Designing a nanobody against a DUF1127 protein

The target was a DUF1127 domain-containing protein from Rhodobacterales, and the sequence used may represent just one domain of it: MAYAVNNTSSVSILDRASAFITRQREAYVLHSLYVQTMNELKSLSTRELNDLGLSRSSLHDTAYTAVYG

The site lay in the C-terminal part of the chain and was mostly helical, with a few loop residues in between and at the end. It mixed aliphatic side chains, particularly leucines and valines, with threonines, glutamates and a glutamine.

The binder was a nanobody of 125 residues, which started as: DVQLVESGGGSVQAGGSLRLSCAASGKFYLINLVGWFRQAPGKEREGVAAGRFKLGKTYYADSVKGRFTVSLDNAENTVYLQMNSLKPEDTALYYCAATPTISARPFSPESYDYWGQGTQVTVSS

Structure prediction before any mutation:
């Protein structure tokens, strides 16, 4: 196992693993923000939603755009 | 987590224009509402304009509608207040404020978590 790995290969593997972990962490953070945004929007009264110019039928699109847009 | 610095204030003749800047640093991506407030001597702080830019919504006090425009430069994390057709009544210390709360009321100062130190606007007749 250890005898075929050179320094360039080891660094490349670590770089790819680090990039993968970074992407997974970023995706987790964005999803958490989306869930939090959805929960905030769901908790609003109909009047509060109307004041924002929103409807309950569009909350998923609204939360998605707010976080991922 | 977010720091706000206003700039662009100054003195101008009535009918003139100024553009205020609110430069944000830190975790600006968490912010869902940015508002501009003003306070003249002896008066209460009042909301002037606000933007829920992620939702594409902007809000203006009746006294400034058609004259003031709020906008965002995402690349610079900077919110602008363009003030046109200025009147002596617009003389005040202008503040920007921000909150992550998506349902925050645009013109309620108590709804905002982060505040700048203000920039003075003086409009002479």
């Amino acid at each position: 196992m250890a005898y075929a790995v050179n320094n360039t290969s080891s660094v490349s593997i670590l770089d790819r693993a680090s990039a993968f972990i970074t992407r997974q962490r970023e995706a987790y953070v964005l999803h958490s923000l989306y869930v939090q945004t959805m929960n905030e929007l769901k908790s609003l009264s109909t009047r509060e939603l109307n004041d924002l110019g929103l409807s309950r039928s569009s909350l998923h699109d609204t939360a998605y755009t707010a976080v991922y847009g | 987590d977010v720091q706000l610095v206003e700039s662009g204030g100054g003195s101008v003749q009535a009918g003139g224009s100024l553009r205020l800047s609110c430069a944000a640093s830190g975790k600006f991506y968490l912010i869902n509402l940015v508002g501009w407030f003003r306070q003249a001597p002896g008066k209460e702080r009042e909301g002037v304009a606000a933007g829920r830019f992620k939702l594409g919504k902007t809000y203006y006090a009746d006294s400034v509608k058609g004259r003031f425009t709020v906008s965002l430069d995402n690349a610079e994390n900077t919110v602008y207040l363009q003030m046109n057709s200025l009147k002596p009544e617009d003389t005040a210390l202008y503040y920007c404020a921000a909150t992550p709360t998506i349902s925050a009321r645009p013109f309620s100062p108590e709804s905002y978590d982060y505040w700048g130190q203000g920039t003075q606007v003086t409009v002479s007749s």

Both chains are numbered sequentially, so the nanobody positions follow no antibody scheme. All structures and binding effects here were computed, and none should be read as an experimental finding. Each variant was built on the parent sequence, meaning the best design up to that point, and compared with it. Mutations always refer to the nanobody. The starting design could not be placed on the target with any confidence.

Applied to the starting nanobody, Ser103 to Leu in CDR3 was predicted to be detrimental to binding. It traded a small hydroxyl side chain for a larger hydrophobic one, but neither version had a reliable position on the target, so there were no contacts to explain the loss.

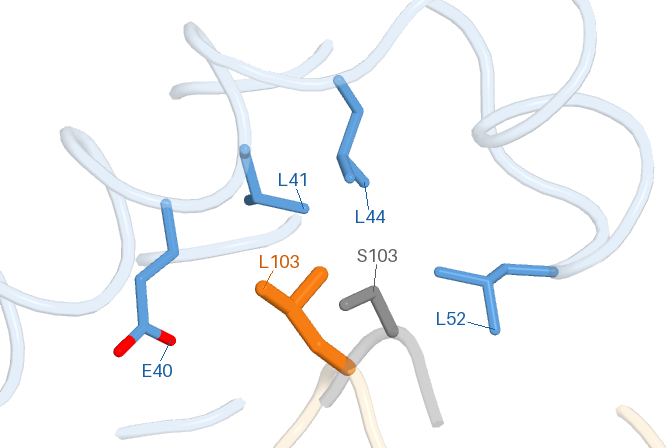
Ser103 to Leu with target Glu40, Leu41, Leu44 and Leu52, coloured, as in all close-ups, with the old side chain gray, the new one orange and target residues blue. Here and below, any dashes link polar atoms that lie close in one sampled model; the text counts only contacts that most of the models share.

Lys57 to Arg and Tyr59 to Leu in CDR2 were modelled together with Ile102 to Pro in CDR3, and the combination looked like a downgrade. It kept the charge at 57, removed an aromatic ring and its hydroxyl at 59, and restricted the backbone at 102. The binding mode stayed uncertain, and no single mutation could be blamed.

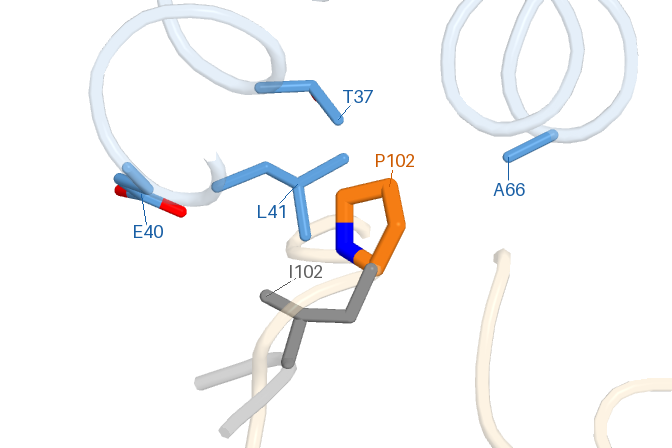
Ile102 to Pro, with target Thr37, Glu40, Leu41 and Ala66.

The Pro100 to Tyr variant, in CDR3, was set against the parent sequence, and its predicted binding was about the same. Tyrosine frees the backbone and adds a large ring, yet the nanobody still found no convincing placement. The mutation was not kept.

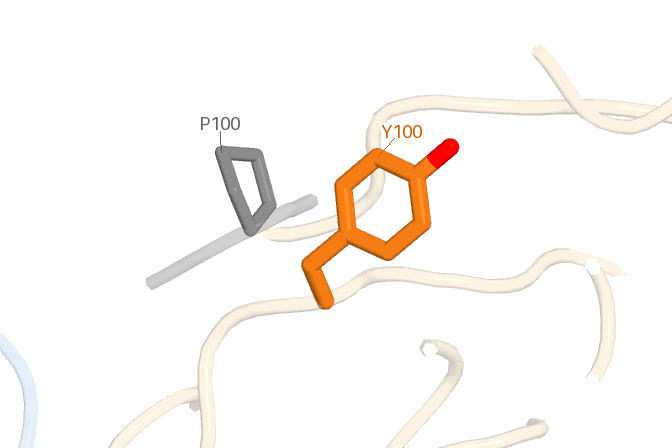
Pro100 to Tyr, with no target residue close enough to be drawn.

Combining Tyr29 to Phe in CDR1 with Ser103 to Leu and Glu110 to Ser in CDR3 was predicted to harm binding. All three made the loops less polar or less charged, and the complex remained ill defined. The leucine had already fared worse alone, but the share of the other two was unknown.

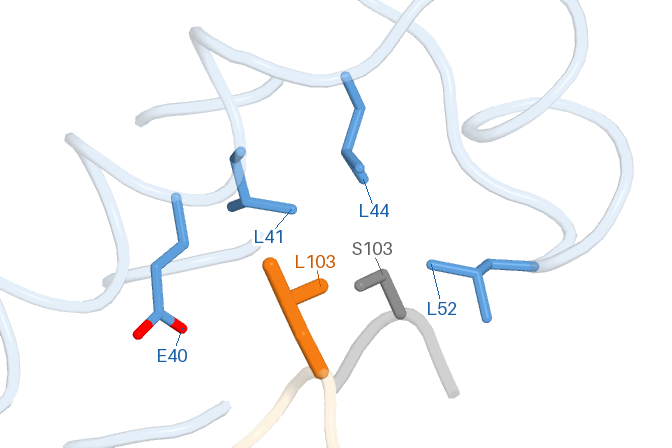
Ser103 to Leu, with target Glu40, Leu41, Leu44 and Leu52.

In silico, Arg52 to Tyr in CDR2, together with Ile102 to Val and Ser103 to Asn, looked like a step down. A positive charge was lost, one side chain was shortened and a hydroxyl became an amide. Without a trustworthy model of the complex, I could not tie the result to any of these.

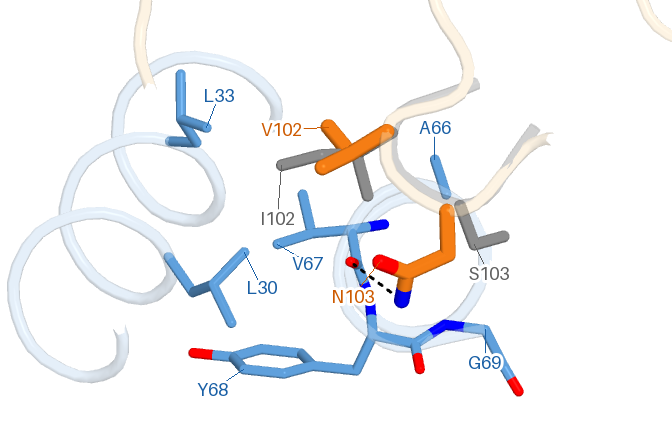
Ile102 to Val and Ser103 to Asn, with the old binder laid onto the new pose and target Leu30, Leu33, Ala66, Val67, Tyr68 and Gly69 drawn.

The Ser103 to Arg variant was compared with the parent sequence, and its computed binding was inferior. A long, positively charged side chain therefore did not help here any more than leucine had. The docking was again too uncertain to say why.

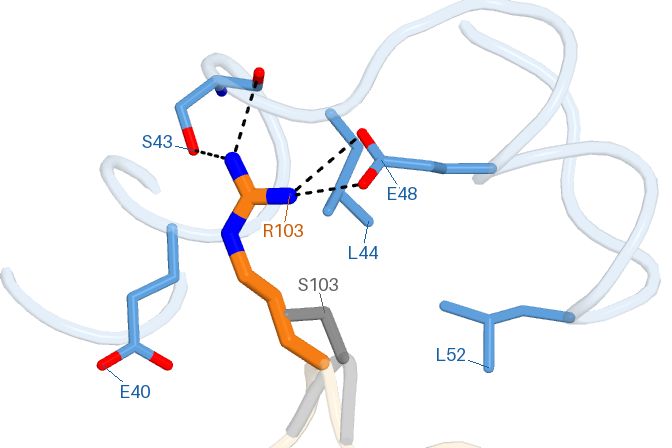
Ser103 to Arg, with target Glu40, Ser43, Leu44, Glu48 and Leu52.

Arg52 to Lys was predicted to be neutral for binding. This conservative CDR2 exchange preserved the charge and left the placement unresolved, so the starting design remained the parent sequence.

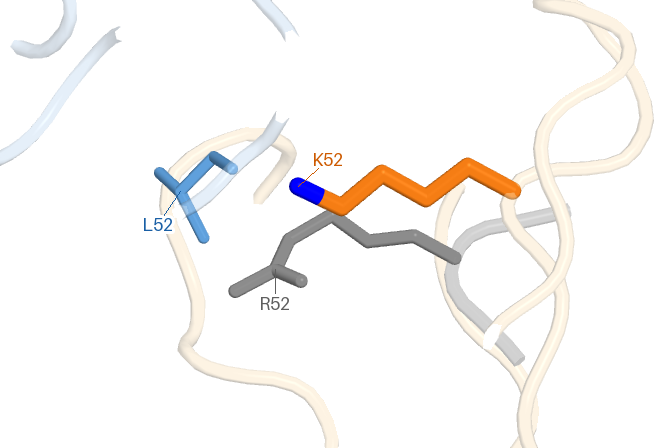
Arg52 to Lys in the nanobody, with the target's Leu52.

Lys54 to Val and Lys57 to Leu in CDR2, checked in silico with Ile102 to Tyr, looked like a downgrade. Replacing both lysines made CDR2 considerably more hydrophobic, but no dependable interface appeared, and the three effects could not be separated.

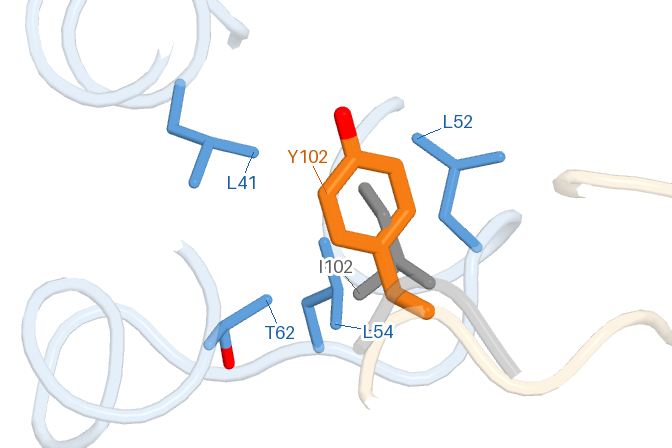
Ile102 to Tyr, with the old binder laid onto the new pose and target Leu41, Leu52, Leu54 and Thr62 drawn.

The Asn32 to Leu variant, in CDR1, was set against the parent sequence, and its predicted binding was far superior. For the first time the nanobody took up a well-defined position, with the new leucine resting against the target's Leu33 and Val67. Those residues are far apart in sequence, so one side chain was bridging two helical stretches.

Asparagine and leucine are similar in size, but an amide needs hydrogen-bond partners that aliphatic side chains cannot supply. I inferred that leucine could be buried there without that penalty, letting the surrounding loops settle. Unlike the earlier hydrophobic mutations, it apparently put a nonpolar group where the target could use one. This variant became the parent sequence.

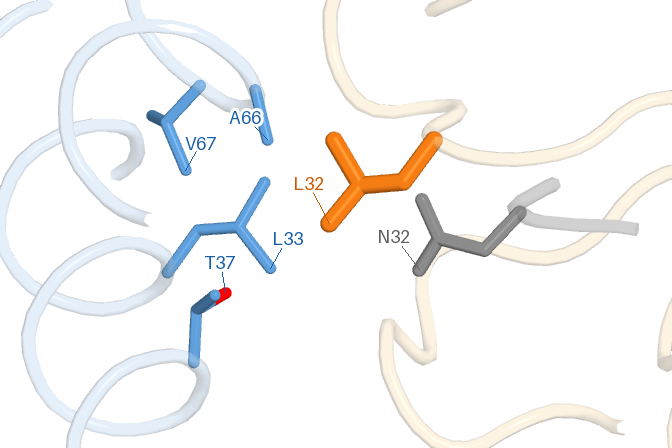
Asn32 to Leu, with target Leu33, Thr37, Ala66 and Val67.

Applied to this new parent sequence, Tyr29 to Phe was predicted to make little difference to binding. The tyrosine had lain against the target's Leu30, and phenylalanine kept that contact while also reaching target Glu26. Elsewhere, nanobody Lys57 lost touch with target Leu54. The hydroxyl seemed dispensable, presumably because the ring made the contact, but removing it brought no gain and tyrosine stayed.

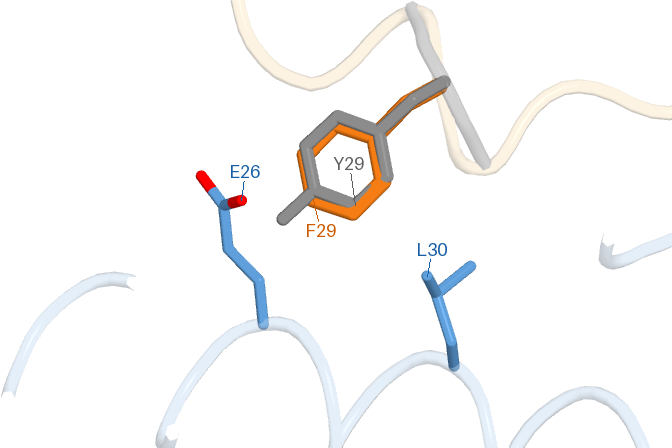
Tyr29 to Phe, with target Glu26 and Leu30.

Ser103 to Leu was modelled again, now with Leu32 present, and looked like a downgrade. The serine had hydrogen-bonded to target Glu40 and sat against target Leu44. Leucine touched both residues but made no hydrogen bond. Its neighbours picked up contacts, with nanobody Thr101 bonding to Glu40 and Ile102 meeting target Leu54, yet the variant still fell short. Position 103 lay between an acidic and a hydrophobic residue, and a plausible reading is that it did better when it kept a polar link of its own to the glutamate.

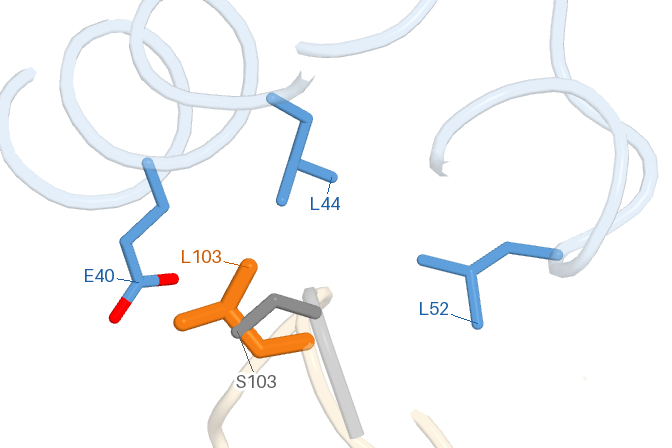
Ser103 to Leu, with target Glu40, Leu44 and Leu52.

The Pro100 to Tyr variant of the Leu32 parent sequence was indistinguishable from it in predicted binding. Proline had only grazed the target's Leu33, and tyrosine brushed Leu33 and Gln36 just as lightly. The position seemed to sit at the rim of the interface, where a ring could be accommodated without being put to much use. Proline was retained.

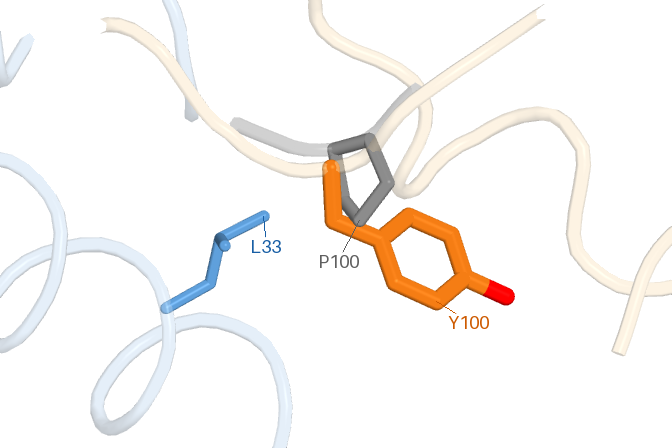
Pro100 to Tyr, with target Leu33.

Together, Leu30 to Lys in CDR1, Leu55 to Lys in CDR2 and Ser103 to Ala were predicted to be severely detrimental to binding. In the parent sequence, nanobody Leu30 had nestled against target Val29 and Leu33, nanobody Leu55 had covered target Thr62, Thr65 and Ala66, and Ser103 had bonded to Glu40. After the mutations, the complex could no longer be modelled with confidence. Putting charges onto two largely nonpolar patches was a likely cause, since burying a lysine's amino group is costly, but the serine hydroxyl went too and the blame could not be divided.

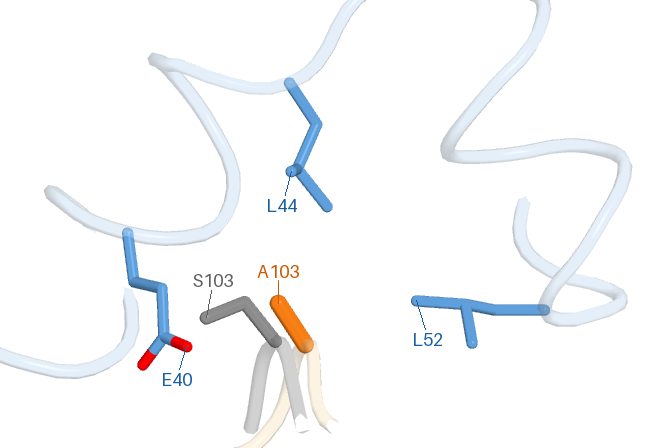
Ser103 to Ala, with target Glu40, Leu44 and Leu52.

Checked in silico on its own, Ser103 to Phe looked like a major downgrade. Serine's bond to target Glu40 and its contact with Leu44 gave way to a model with no reliable placement at all. A rigid, bulky ring with no polar group may have been hard to fit beside the glutamate, although an uncertain model could not confirm that. One CDR3 mutation was enough to undo the defined complex, even with Leu32 present.

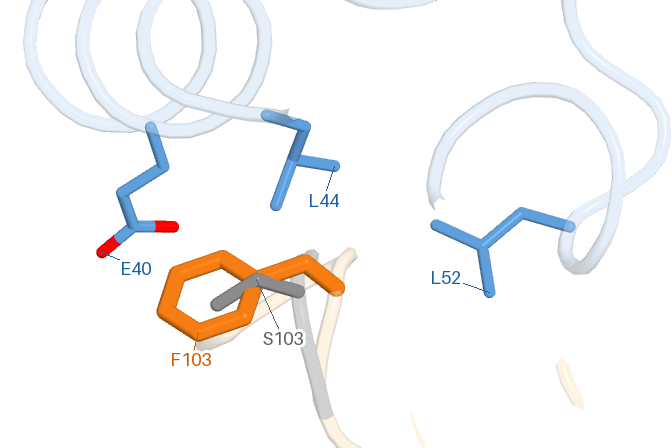
Ser103 to Phe, with target Glu40, Leu44 and Leu52.

A variant carrying Ile31 to Val in CDR1, Pro100 to Tyr and Ser103 to Lys was set against the parent sequence, and its predicted binding was superior. Position 31 made no persistent contact as either residue. Position 100 went from skimming target Leu33 to forming a backbone hydrogen bond with target Gln36. Lys103 lay along target Glu40 and Leu44, and a backbone hydrogen bond to Glu40 took the place of the serine's bond. In CDR2, Tyr59 gained contact with target Leu52, while Lys57 lost its contact with target Leu54.

Lysine's flexible hydrocarbon stem could suit a leucine neighbour while its charged tip remains compatible with a glutamate. No salt bridge was seen, however, and arginine had fared worse in the starting design, so charge alone was a poor explanation. Tyr100 had been neutral by itself, and neither Val31 nor Lys103 was tried singly, so the credit belonged to the set. All three were carried into the new parent sequence.

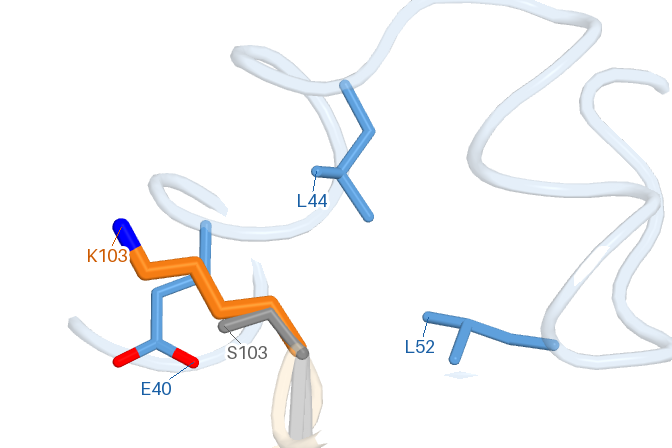
Ser103 to Lys, with target Glu40, Leu44 and Leu52.

Applied to that design, Leu32 to Val was predicted to weaken binding. Where leucine had sat firmly against target Leu33 and Val67, valine made only glancing contact with Leu33 and Ala66, and the backbone bond from nanobody Tyr100 to target Gln36 disappeared. Valine is also hydrophobic, but it is shorter and branches nearer the backbone. The position evidently needed reach as well as nonpolar character, and leucine stayed.

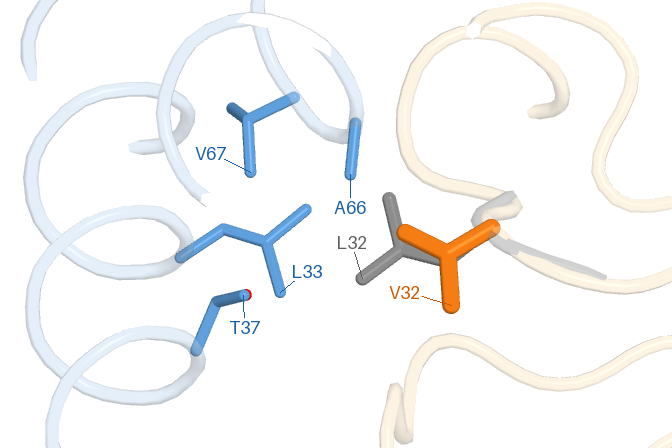
Leu32 to Val, with target Leu33, Thr37, Ala66 and Val67.

Leu32 to Asn and Tyr100 to Pro, both reversions, were modelled with Phe107 to Leu in CDR3, and the result looked like a steep downgrade. Asn32 left target Leu33 and Val67 and only just reached Ala66. Pro100 leaned on target Leu33 but lost the bond to Gln36, while position 107 had no lasting contact before or after. Nanobody Lys54 also lost its contact with target Gly69, and Lys103 its backbone bond to Glu40. New contacts from nanobody Lys57 to target Gly53 and from Pro106 to target Leu52 did not compensate. The single mutations at 32 made the loss of leucine the leading suspect, though this variant did not isolate it.

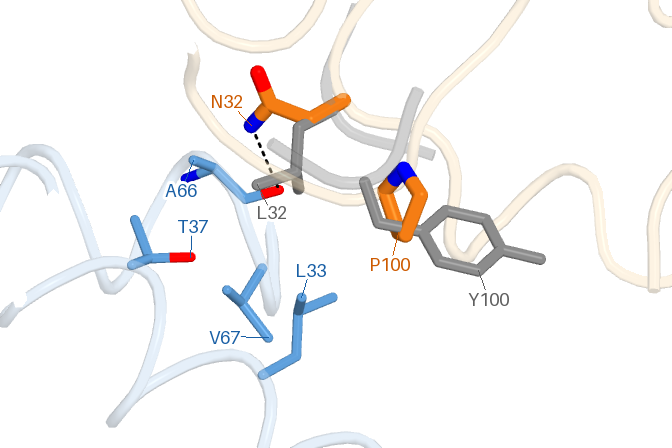
Leu32 to Asn and Tyr100 to Pro, with target Leu33, Thr37, Ala66 and Val67.

The best design overall carried Ile31 to Val, Asn32 to Leu, Pro100 to Tyr and Ser103 to Lys. It had a confidently modelled interface and was predicted to bind far better than the start. Its sequence was: DVQLVESGGGSVQAGGSLRLSCAASGKFYLVLLVGWFRQAPGKEREGVAAGRFKLGKTYYADSVKGRFTVSLDNAENTVYLQMNSLKPEDTALYYCAATYTIKARPFSPESYDYWGQGTQVTVSS

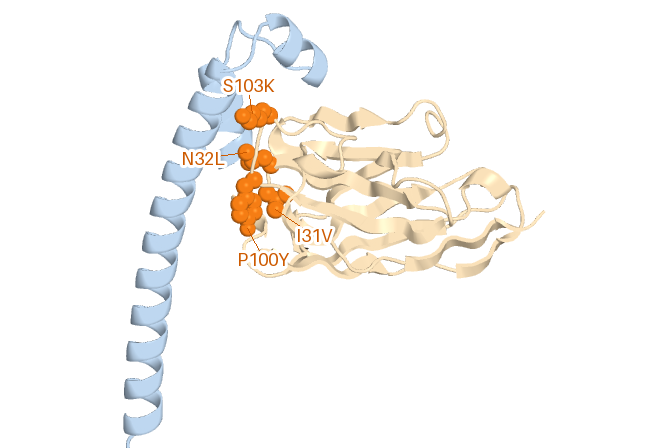
The final complex, with the target pale blue, the nanobody pale orange and side chains that differ from the start as orange spheres.

What the predictions favored against this target was well-fitted hydrophobic contact, supported by hydrogen bonds involving backbone. The clearest preference was for leucine at nanobody position 32, spanning target Leu33 and Val67. Beside it, nanobody Leu30 covered target Val29, Leu30 and Leu33, and an aromatic ring at 29, either tyrosine or phenylalanine, met target Glu26 and Leu30.

In CDR2, Leu55 lay on target Thr62, Thr65 and Ala66. Nanobody Lys54, Lys57 and Tyr59 hydrogen-bonded to the backbone of target Val67, Gly53 and Leu52 respectively, which argued for long side chains with polar tips, although none was mutated alone. In CDR3, Ile102 supplied aliphatic contact with target Thr37, Glu40 and Leu41, while backbone hydrogen bonds tied Tyr100 to Gln36 and both Ile102 and Lys103 to Glu40. At 103 the models favored serine or, in company with Val31 and Tyr100, lysine.

The predictions argued against a shorter or polar residue at 32, against leucine and especially phenylalanine at 103, and, more tentatively, against charge at 30 and 55. Added hydrophobicity was favored only where it met a nonpolar patch with a side chain long enough to reach it.